The target was a polymerase beta nucleotidyltransferase domain-containing protein from Actinomycetes.

Target sequence: MGPHLIVSNAFADVANIDLLLIFGSWAARYHGQPGPPPNDLDILAVGNPDRAAVYQAADKVQELTGMPVNPVIASQERWNDDNDPLMTEIRSSPRVEVSRS

Starting antibody Fv, numbered sequentially along each chain: VH: QVQLQQSGPRLVRPSQTLSLTCAISGDSISNSSYLWSWIRQSPSRGLEWLGRTYYRSSWRNDYAVSVKSRITVNPDTSRNQFTLQLNSVTPEDTALYYCARAGKLYKYMIVNYFEYWGQGTLVTVSS VL: QSALTQPASVSGSPGQSITISCTGTSSDVGYFDDVNWYQQHPDKAPKVLLYEVDIRPSGVSSRFSGSKSGNTASLTISGLQAEDQADYHCSSAISDSEIVFGGGTKLTVL

Here is the predicted structure of the unmutated complex.
């Protein structure tokens, strides 16, 4: 099972996420950009989720993939802030949106 | 399970250097998910965070502004321990000193609570 | 004064709820999510009760809950028990690289 499907399942029950995505080198490789295999999994949850639930889901993904998981939680306001360096970098780089069922 | 065992002298004279050691079992000091910290406690001042060492691409340190000019925290990977050195001590440095592991260190954030603590070392600074 | 202000003491009777406050500024408690609570019994090291305002580590009773409003974080203990008699400390990040503690609160169970 690919990491994005594992993320989808692990975050399925986390309420109040408006947008869930994978970014960083994994997302770049997923979209076909060349480079070394990713060593970790960078995940952005946009919204107002329960932070404990996000950390628990991230730990579950790490357990199942064997990859270090790096969660980021951002409000809609932060996600849309053109002055936020991390959000700007994510918006300008490859991403994989993760649908939750 | 993770345990932190402290050692070091309990009496230090003014102007000398306070030196303490924290030995780690059940984890590695090189575990890049955690931060290795010193905290002290006195009746008049309560708990005071002093500083930490951690590994992120290289060994890094953060120190409280109040002691930054006098403090050094060093890892010792060969002995799986870390040390506190506090220079030029005065009687106001008399306190119960704790080492502690903080975690988790993520790439983009620190979840920064102290889950494991050493047993504490009461250090008296007196002539 | 300490960086974070806590009441020096609080008391309550068994079964009651009590709340301990931790007041900082818009640059620390009001800014960072890294606000934590510790319980300390006599002659023991502190034990974490809550981290990031309201998250309980595994093994911490659901009687302990946390919240934050503006520059003040709160620890609430419901169903007060004799063993809750202890000192309680809050902490907050004040920058990406520095942490401060409150002055501590002694809880007496009557």
């Amino acid at each position: 099972m690919g990491p994005h499907l594992i993320v989808s399942n692990a975050f399925a029950d986390v309420a109040n996420i408006d947008l869930l995505l994978i970014f960083g080198s994994w997302a770049a490789r997923y979209h076909g950009q060349p480079g070394p295999p990713p060593n970790d999994l960078d995940i952005l949850a946009v919204g107002n989720p329960d932070r404990a639930a996000v950390y628990q889901a991230a730990d579950k993904v790490q357990e199942l993939t064997g990859m270090p998981v790096n969660p980021v939680i951002a409000s809609q306001e932060r996600w849309n802030d053109d002055n936020d360096p991390l959000m700007t970098e994510i918006r300008s780089s490859p991403r994989v949106e993760v649908s939750r069922s | 399970q993770v345990q932190l065992q402290q050692s070091g002298p309990r009496l230090v004279r003014p102007s000398q250097t306070l030196s303490l050691t924290c030995a780690i079992s059940g984890d590695s000091i090189s575990n890049s998910s955690y931060l290795w910290s010193w905290i002290r406690q006195s009746p008049s001042r309560g708990l005071e965070w002093l500083g930490r060492t951690y590994y992120r691409s290289s060994w890094r340190n953060d120190y409280a502004v109040s002691v930054k000019s006098r403090i050094t925290v060093n890892p010792d990977t060969s002995r799986n321990q870390f040390t506190l050195q506090l220079n030029s001590v005065t009687p106001e440095d008399t306190a119960l000193y704790y080492c502690a592991r903080a975690g988790k260190l993520y790439k983009y954030m620190i979840v920064n609570y102290f889950e494991y603590w050493g047993q504490g070392t009461l250090v008296t600074v007196s002539s | 004064q300490s960086a974070l202000t806590q009441p020096a003491s609080v008391s309550g009777s068994p079964g009651q709820s009590i709340t301990i406050s931790c007041t900082g500024t818009s640059s620390d408690v009001g800014y960072f999510d890294d606000v934590n609570w510790y319980q300390q019994h006599p002659d023991k090291a502190p034990k974490v009760l809550l981290y990031e305002v309201d998250i309980r580590p595994s093994g911490v009773s659901s009687r302990f809950s946390g919240s934050k409003s503006g520059n003040t974080a709160s620890l609430t203990i419901s169903g007060l028990q004799a063993e809750d008699q202890a000192d309680y400390h809050c902490s907050s990040a004040i920058s990406d690289s520095e942490i401060v503690f409150g002055g501590g609160t002694k809880l007496t169970v009557l």

All structures and outcomes below were predicted computationally, and none was tested experimentally.

## Round 1: heavy Y108→G

Heavy Y108→G, in CDR-H3, was predicted to be severely damaging relative to the starting design, which served as the template until improved upon. The tyrosine had packed against target F23, D42, N70, V72 and L86 and hydrogen-bonded to D42. Glycine has no side chain to cover this partly hydrophobic patch, which probably explains why no reliable pose emerged.

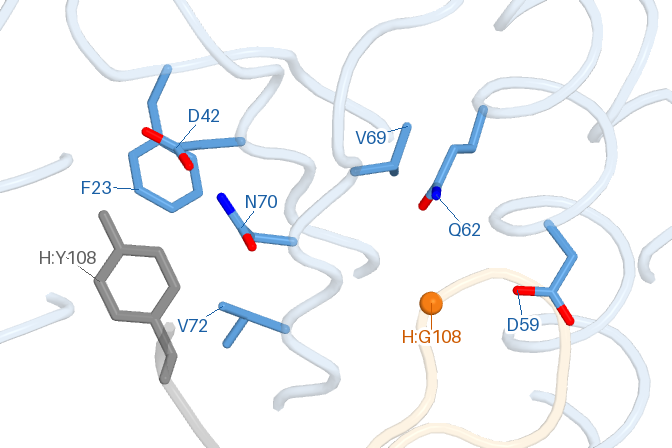
Heavy Y108→G overlaid on the template pose, with the old side chain gray, the new residue orange, and target F23, D42, D59, Q62, V69, N70 and V72 blue. These views use one predicted model apiece and draw its polar contacts as dashes; the discussion ignores those that don't recur across predictions.

## Round 2: heavy Y106→A / light V53→L

Heavy Y106→A / light V53→L was predicted to destabilize the complex greatly. Heavy Y106 had rested on target P71, whereas light V53, in CDR-L2, only grazed target R51. Loss of the ring against proline was a plausible cause, although the substitutions were not separated.

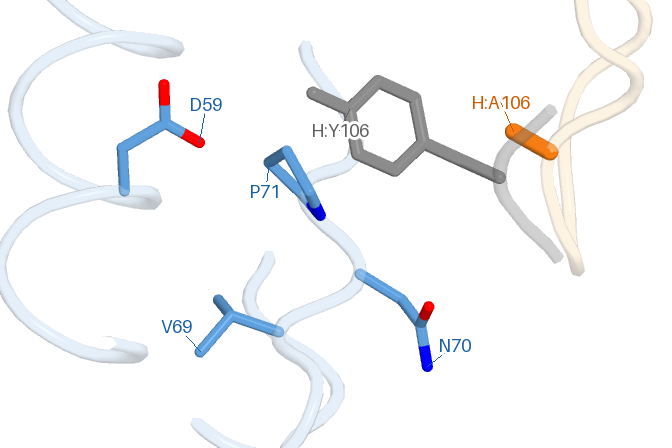
Heavy Y106→A with target D59, V69, N70 and P71.

## Round 3: heavy Y106→F / Y108→S

The heavy Y106→F / Y108→S variant was expected to be a much weaker binder. Phenylalanine retained a ring that could meet target P71, but serine was probably too small for the surface around target F23, V72 and L86. The variant's placement was too uncertain to confirm this.

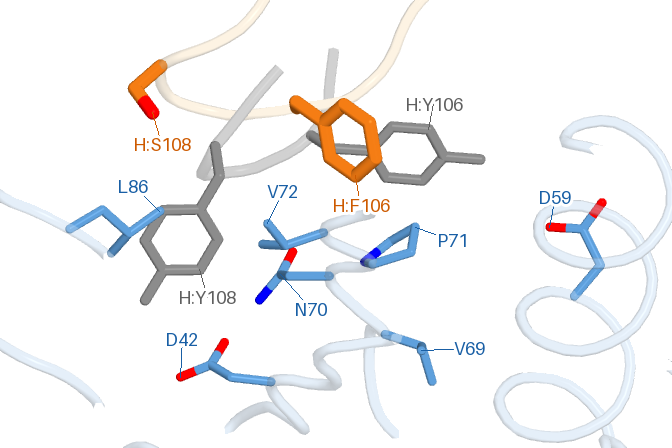
Heavy Y106→F / Y108→S overlaid on the template pose, with target D42, N70, P71, V72 and L86.

## Round 4: light D33→N / I55→M

Light D33→N / I55→M was predicted to be highly damaging. Light D33, in CDR-L1, had lain against target R51, and light I55, in CDR-L2, against target R51, A52 and Y55. Either removing the charge beside arginine or exchanging a branched side chain for a flexible one could have been responsible.

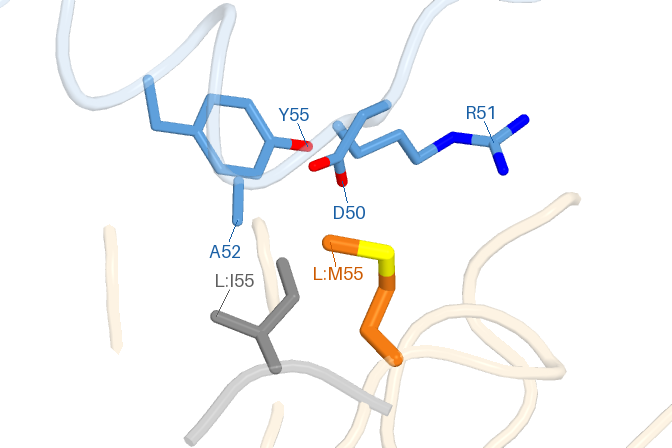
Light I55→M with target D50, R51, A52 and Y55.

## Round 5: light S95→N / D96→G

In CDR-L3, light S95→N / D96→G was predicted to be advantageous, and both substitutions entered the template. Neither position touched the target consistently before or after, so the contacts did not explain the gain.

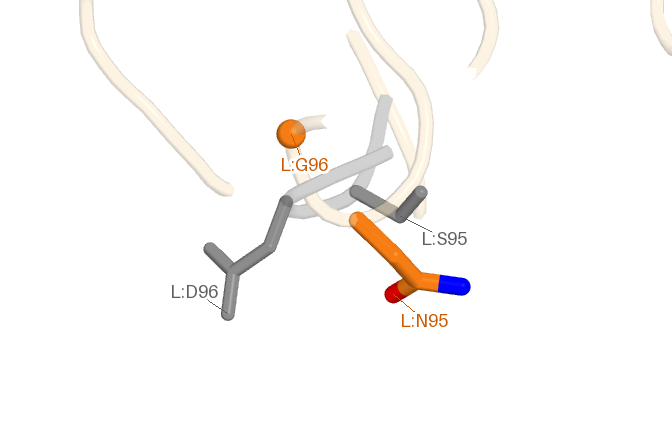
Light S95→N / D96→G, with no target residue near enough to draw.

## Round 6: light E52→D

Light E52→D, in CDR-L2, was predicted to destabilize the complex sharply. The glutamate had formed a salt bridge and a backbone hydrogen bond with target R51, while packing against and hydrogen-bonding to target Y55. Aspartate keeps the charge but is one methylene shorter, suggesting that reach mattered here.

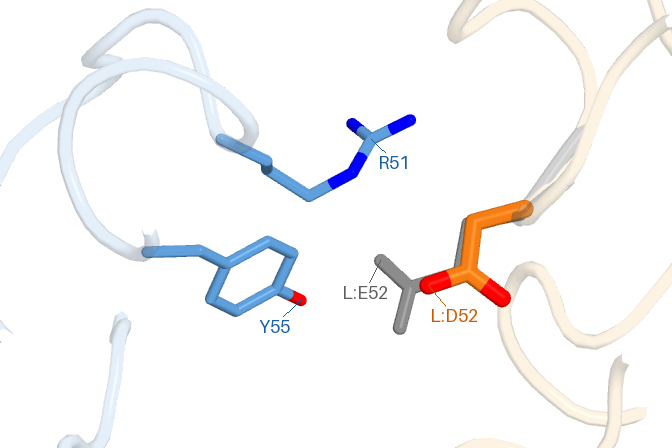
Light E52→D overlaid on the template pose, with target R51 and Y55.

## Round 7: heavy M109→E

With heavy M109→E, in CDR-H3, the design was expected to be a far weaker binder. Methionine had leaned on target Y55, and the glutamate variant could not be placed reliably. An added negative charge may have been unfavorable in a loop facing target D40, D42 and D59.

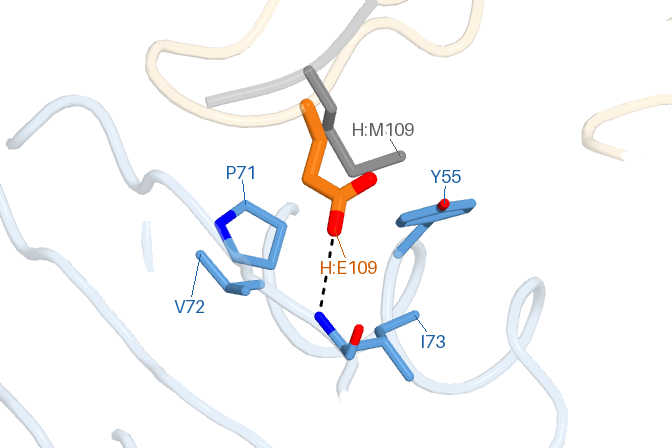
Heavy M109→E with target Y55, P71, V72 and I73.

## Round 8: heavy Y106→F / M109→F

Heavy Y106→F / M109→F was predicted to be strongly damaging. In the current template, both residues contacted target Y55, and heavy Y106 also met target P71. The missing hydroxyl at heavy 106, crowding by a rigid ring at heavy 109, or both might have accounted for the result.

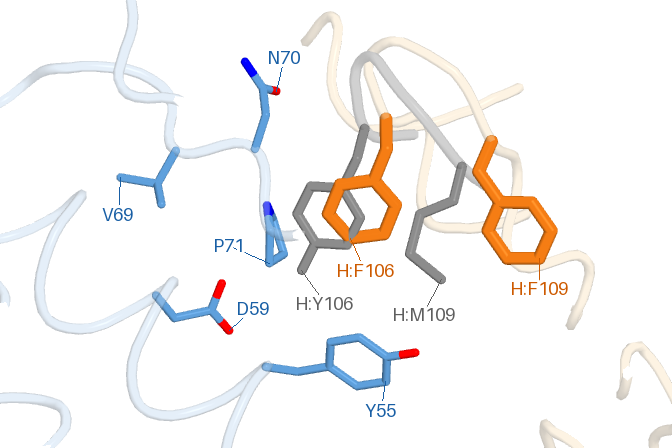
Heavy Y106→F / M109→F overlaid on the template pose, with target Y55, D59 and P71.

## Round 9: heavy K104→T / Y106→N

Together, heavy K104→T / Y106→N were predicted to destabilize the complex severely. The template's lysine, in CDR-H3, formed a salt bridge with target D59, and its tyrosine lay against target Y55 and P71. Short, neutral replacements presumably supplied neither the charge nor the aromatic surface.

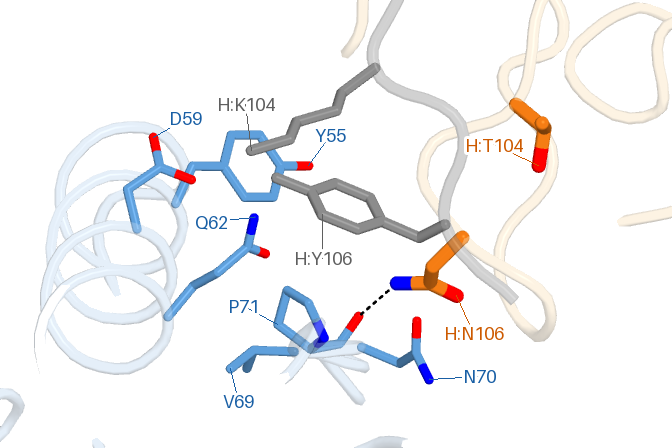
Heavy K104→T / Y106→N with target Y55, D59, Q62 and P71.

## Round 10: heavy K104→R

Heavy K104→R was predicted to stabilize the complex and was carried forward. Arginine preserved the salt bridge to target D59 and added a hydrogen bond to target Q62. Its longer side chain, tipped with several hydrogen-bond donors, probably let it engage both helix residues at once.

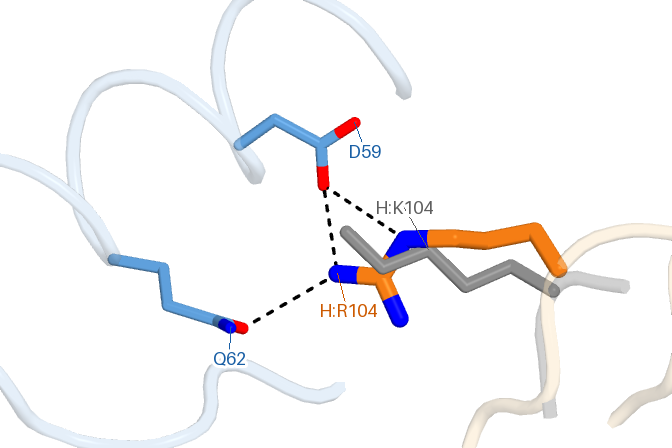
Heavy K104→R with target D59 and Q62.

## Round 11: heavy K107→S / Y108→N

Heavy K107→S / Y108→N was expected to give a much weaker binder than the new template. The lysine had formed salt bridges with target D40 and D42, and met target N70 through packing and a backbone hydrogen bond. The small polar replacements likely sacrificed both the charge pairing and the tyrosine's broad packing, in unknown shares.

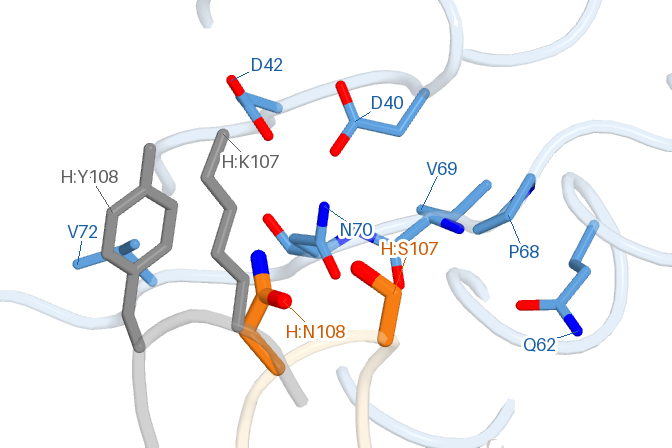
Heavy K107→S / Y108→N overlaid on the template pose, with target D40, D42, N70 and V72.

## Round 12: heavy K107→L

The single substitution heavy K107→L was predicted to be very damaging. No dependable pose was obtained. Leucine could in principle keep the backbone bond to target N70 but could not pair with target D40 and D42, which pointed to a need for positive charge.

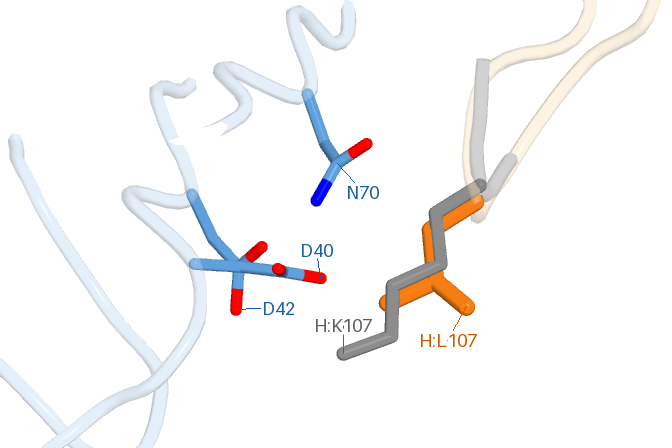
Heavy K107→L with target D40, D42 and N70.

## Round 13: heavy V111→I / light D54→L

The heavy V111→I / light D54→L variant was expected to be a weaker binder. In CDR-H3, isoleucine contacted target Y55 as valine had, but heavy Y106 lost its packing against that residue. In CDR-L2, leucine merely brushed target R51, where aspartate had made a salt bridge. Either the disturbed packing or the lack of a polar partner for the arginine may have contributed.

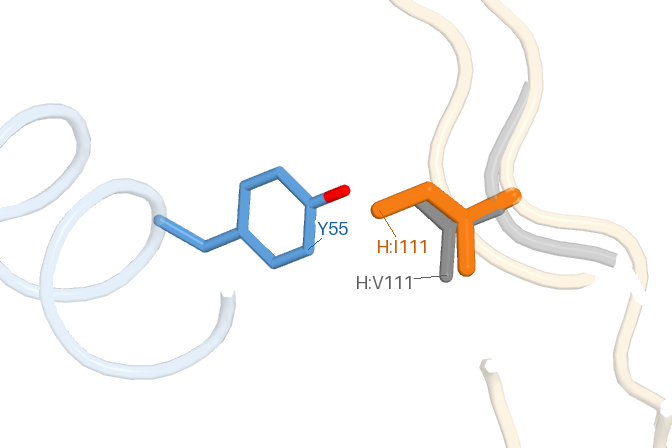
Heavy V111→I with target Y55.

## Round 14: heavy Y106→M

Heavy Y106→M was predicted to destabilize the complex greatly. Tyrosine had packed against target Y55 and P71, whereas the methionine variant had no well-defined binding mode. This isolated change suggested that hydrophobicity alone was insufficient, and that the flat ring, its hydroxyl or both mattered.

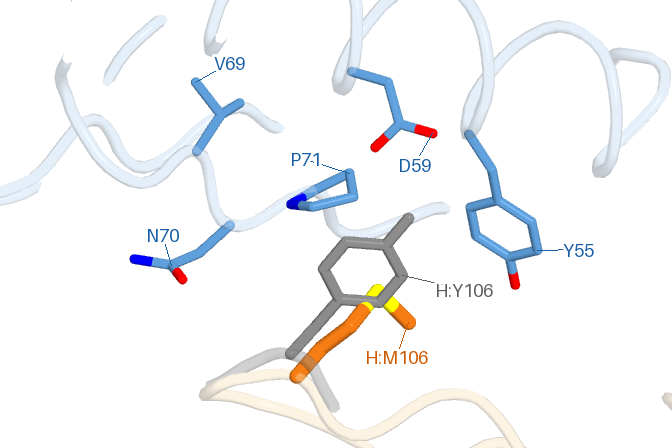
Heavy Y106→M with target Y55, D59, V69, N70 and P71.

## Round 15: heavy Y106→V / light D33→W

Heavy Y106→V / light D33→W was predicted to be severely damaging. Valine was probably too short to span target Y55 and P71. Bulky, neutral tryptophan replaced an aspartate that, in this template, both packed against target R51 and formed a salt bridge with it. Either change might have sufficed.

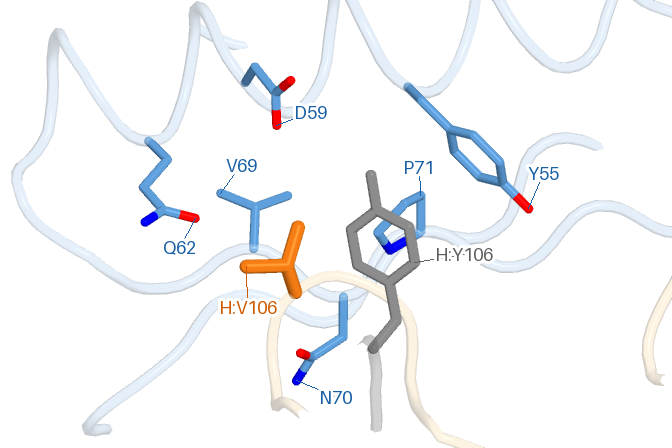
Heavy Y106→V with target Y55, D59, Q62 and P71.

## Round 16: heavy Y108→L / light V53→E

With heavy Y108→L / light V53→E, a far weaker binder was expected. Leucine lacked the ring that had covered target F23, V72 and L86 and the hydroxyl available to target D42. Light V53 had been peripheral to target R51, making the heavy substitution the likelier cause, though it was not isolated.

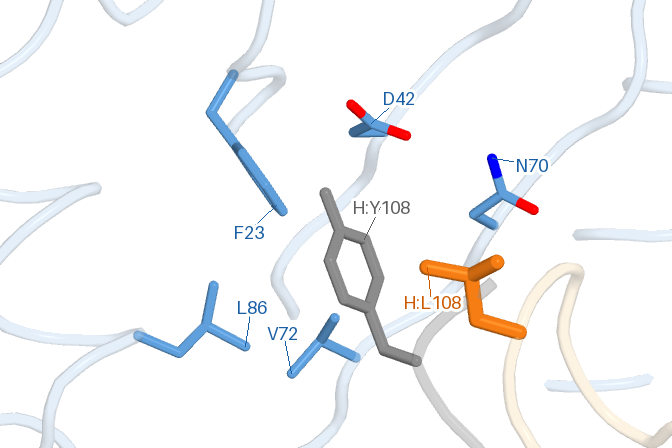
Heavy Y108→L overlaid on the template pose, with target F23, D42, N70, V72 and L86.

## Round 17: heavy M109→K / light D54→Y

Heavy M109→K / light D54→Y was predicted to be advantageous, and both substitutions were retained. Light Y54 gave up the salt bridge to target R51 but packed against that residue and hydrogen-bonded to its backbone and to target D50. Heavy K109 scarcely reached target Y55, and heavy Y108 lost its hydrogen bond to target D42. The new tyrosine contacts may have outweighed these losses, and lysine may have suited the acidic surroundings, but neither substitution was tested alone.

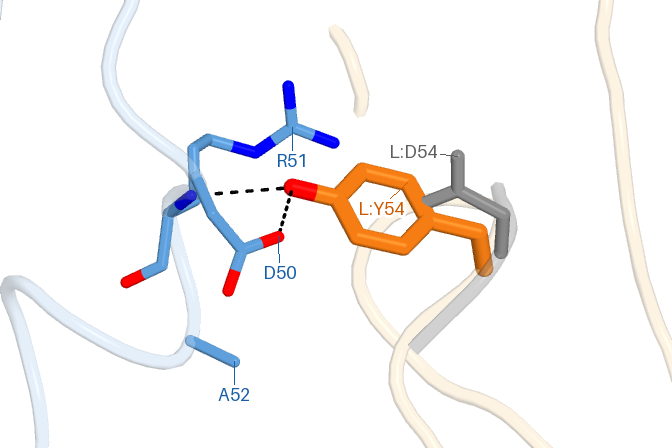
Light D54→Y with target D50, R51 and A52.

## Final design and target preferences

The best design came from round 17 and was expected to be a much stronger binder than the start, with a confidently modelled interface. It carried heavy K104→R / M109→K and light D54→Y / S95→N / D96→G.

Final sequence: VH: QVQLQQSGPRLVRPSQTLSLTCAISGDSISNSSYLWSWIRQSPSRGLEWLGRTYYRSSWRNDYAVSVKSRITVNPDTSRNQFTLQLNSVTPEDTALYYCARAGRLYKYKIVNYFEYWGQGTLVTVSS VL: QSALTQPASVSGSPGQSITISCTGTSSDVGYFDDVNWYQQHPDKAPKVLLYEVYIRPSGVSSRFSGSKSGNTASLTISGLQAEDQADYHCSSAINGSEIVFGGGTKLTVL

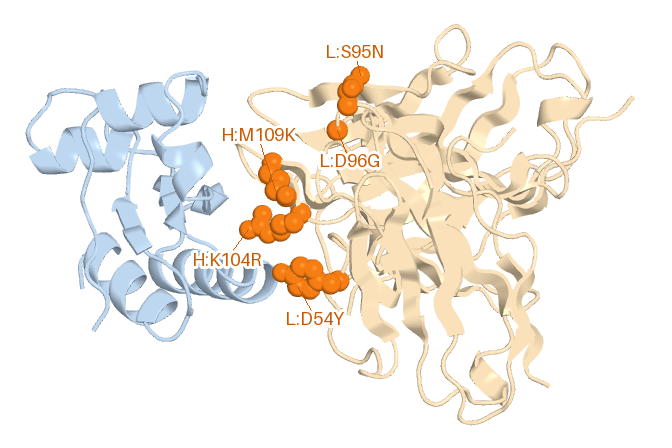
The final complex, with the target pale blue, the binder pale orange and side chains differing from the start as orange spheres.

The predictions favored a CDR-H3 combining positive charge with aromatic packing. Heavy R104 engaged target D59 and Q62, and heavy K107 paired with target D40 and D42. Heavy Y108 covered target F23, D42, N70, V72 and L86, while heavy Y106 spanned target Y55 and P71 and, in the final model, hydrogen-bonded to target D59. Heavy V111 added a small hydrophobic contact with target Y55.

On the light chain, they favored surrounding target R51 with acidic D33 and E52, branched hydrophobic I55, and a hydrogen-bonding ring in Y54.

They argued against replacing heavy Y106 or Y108, removing the charge of heavy K107, placing an acid at heavy 109, or shortening light E52. Neutral residues at heavy 104 and light 33, and leucine at light 54, also appeared unfavorable, though only in paired substitutions.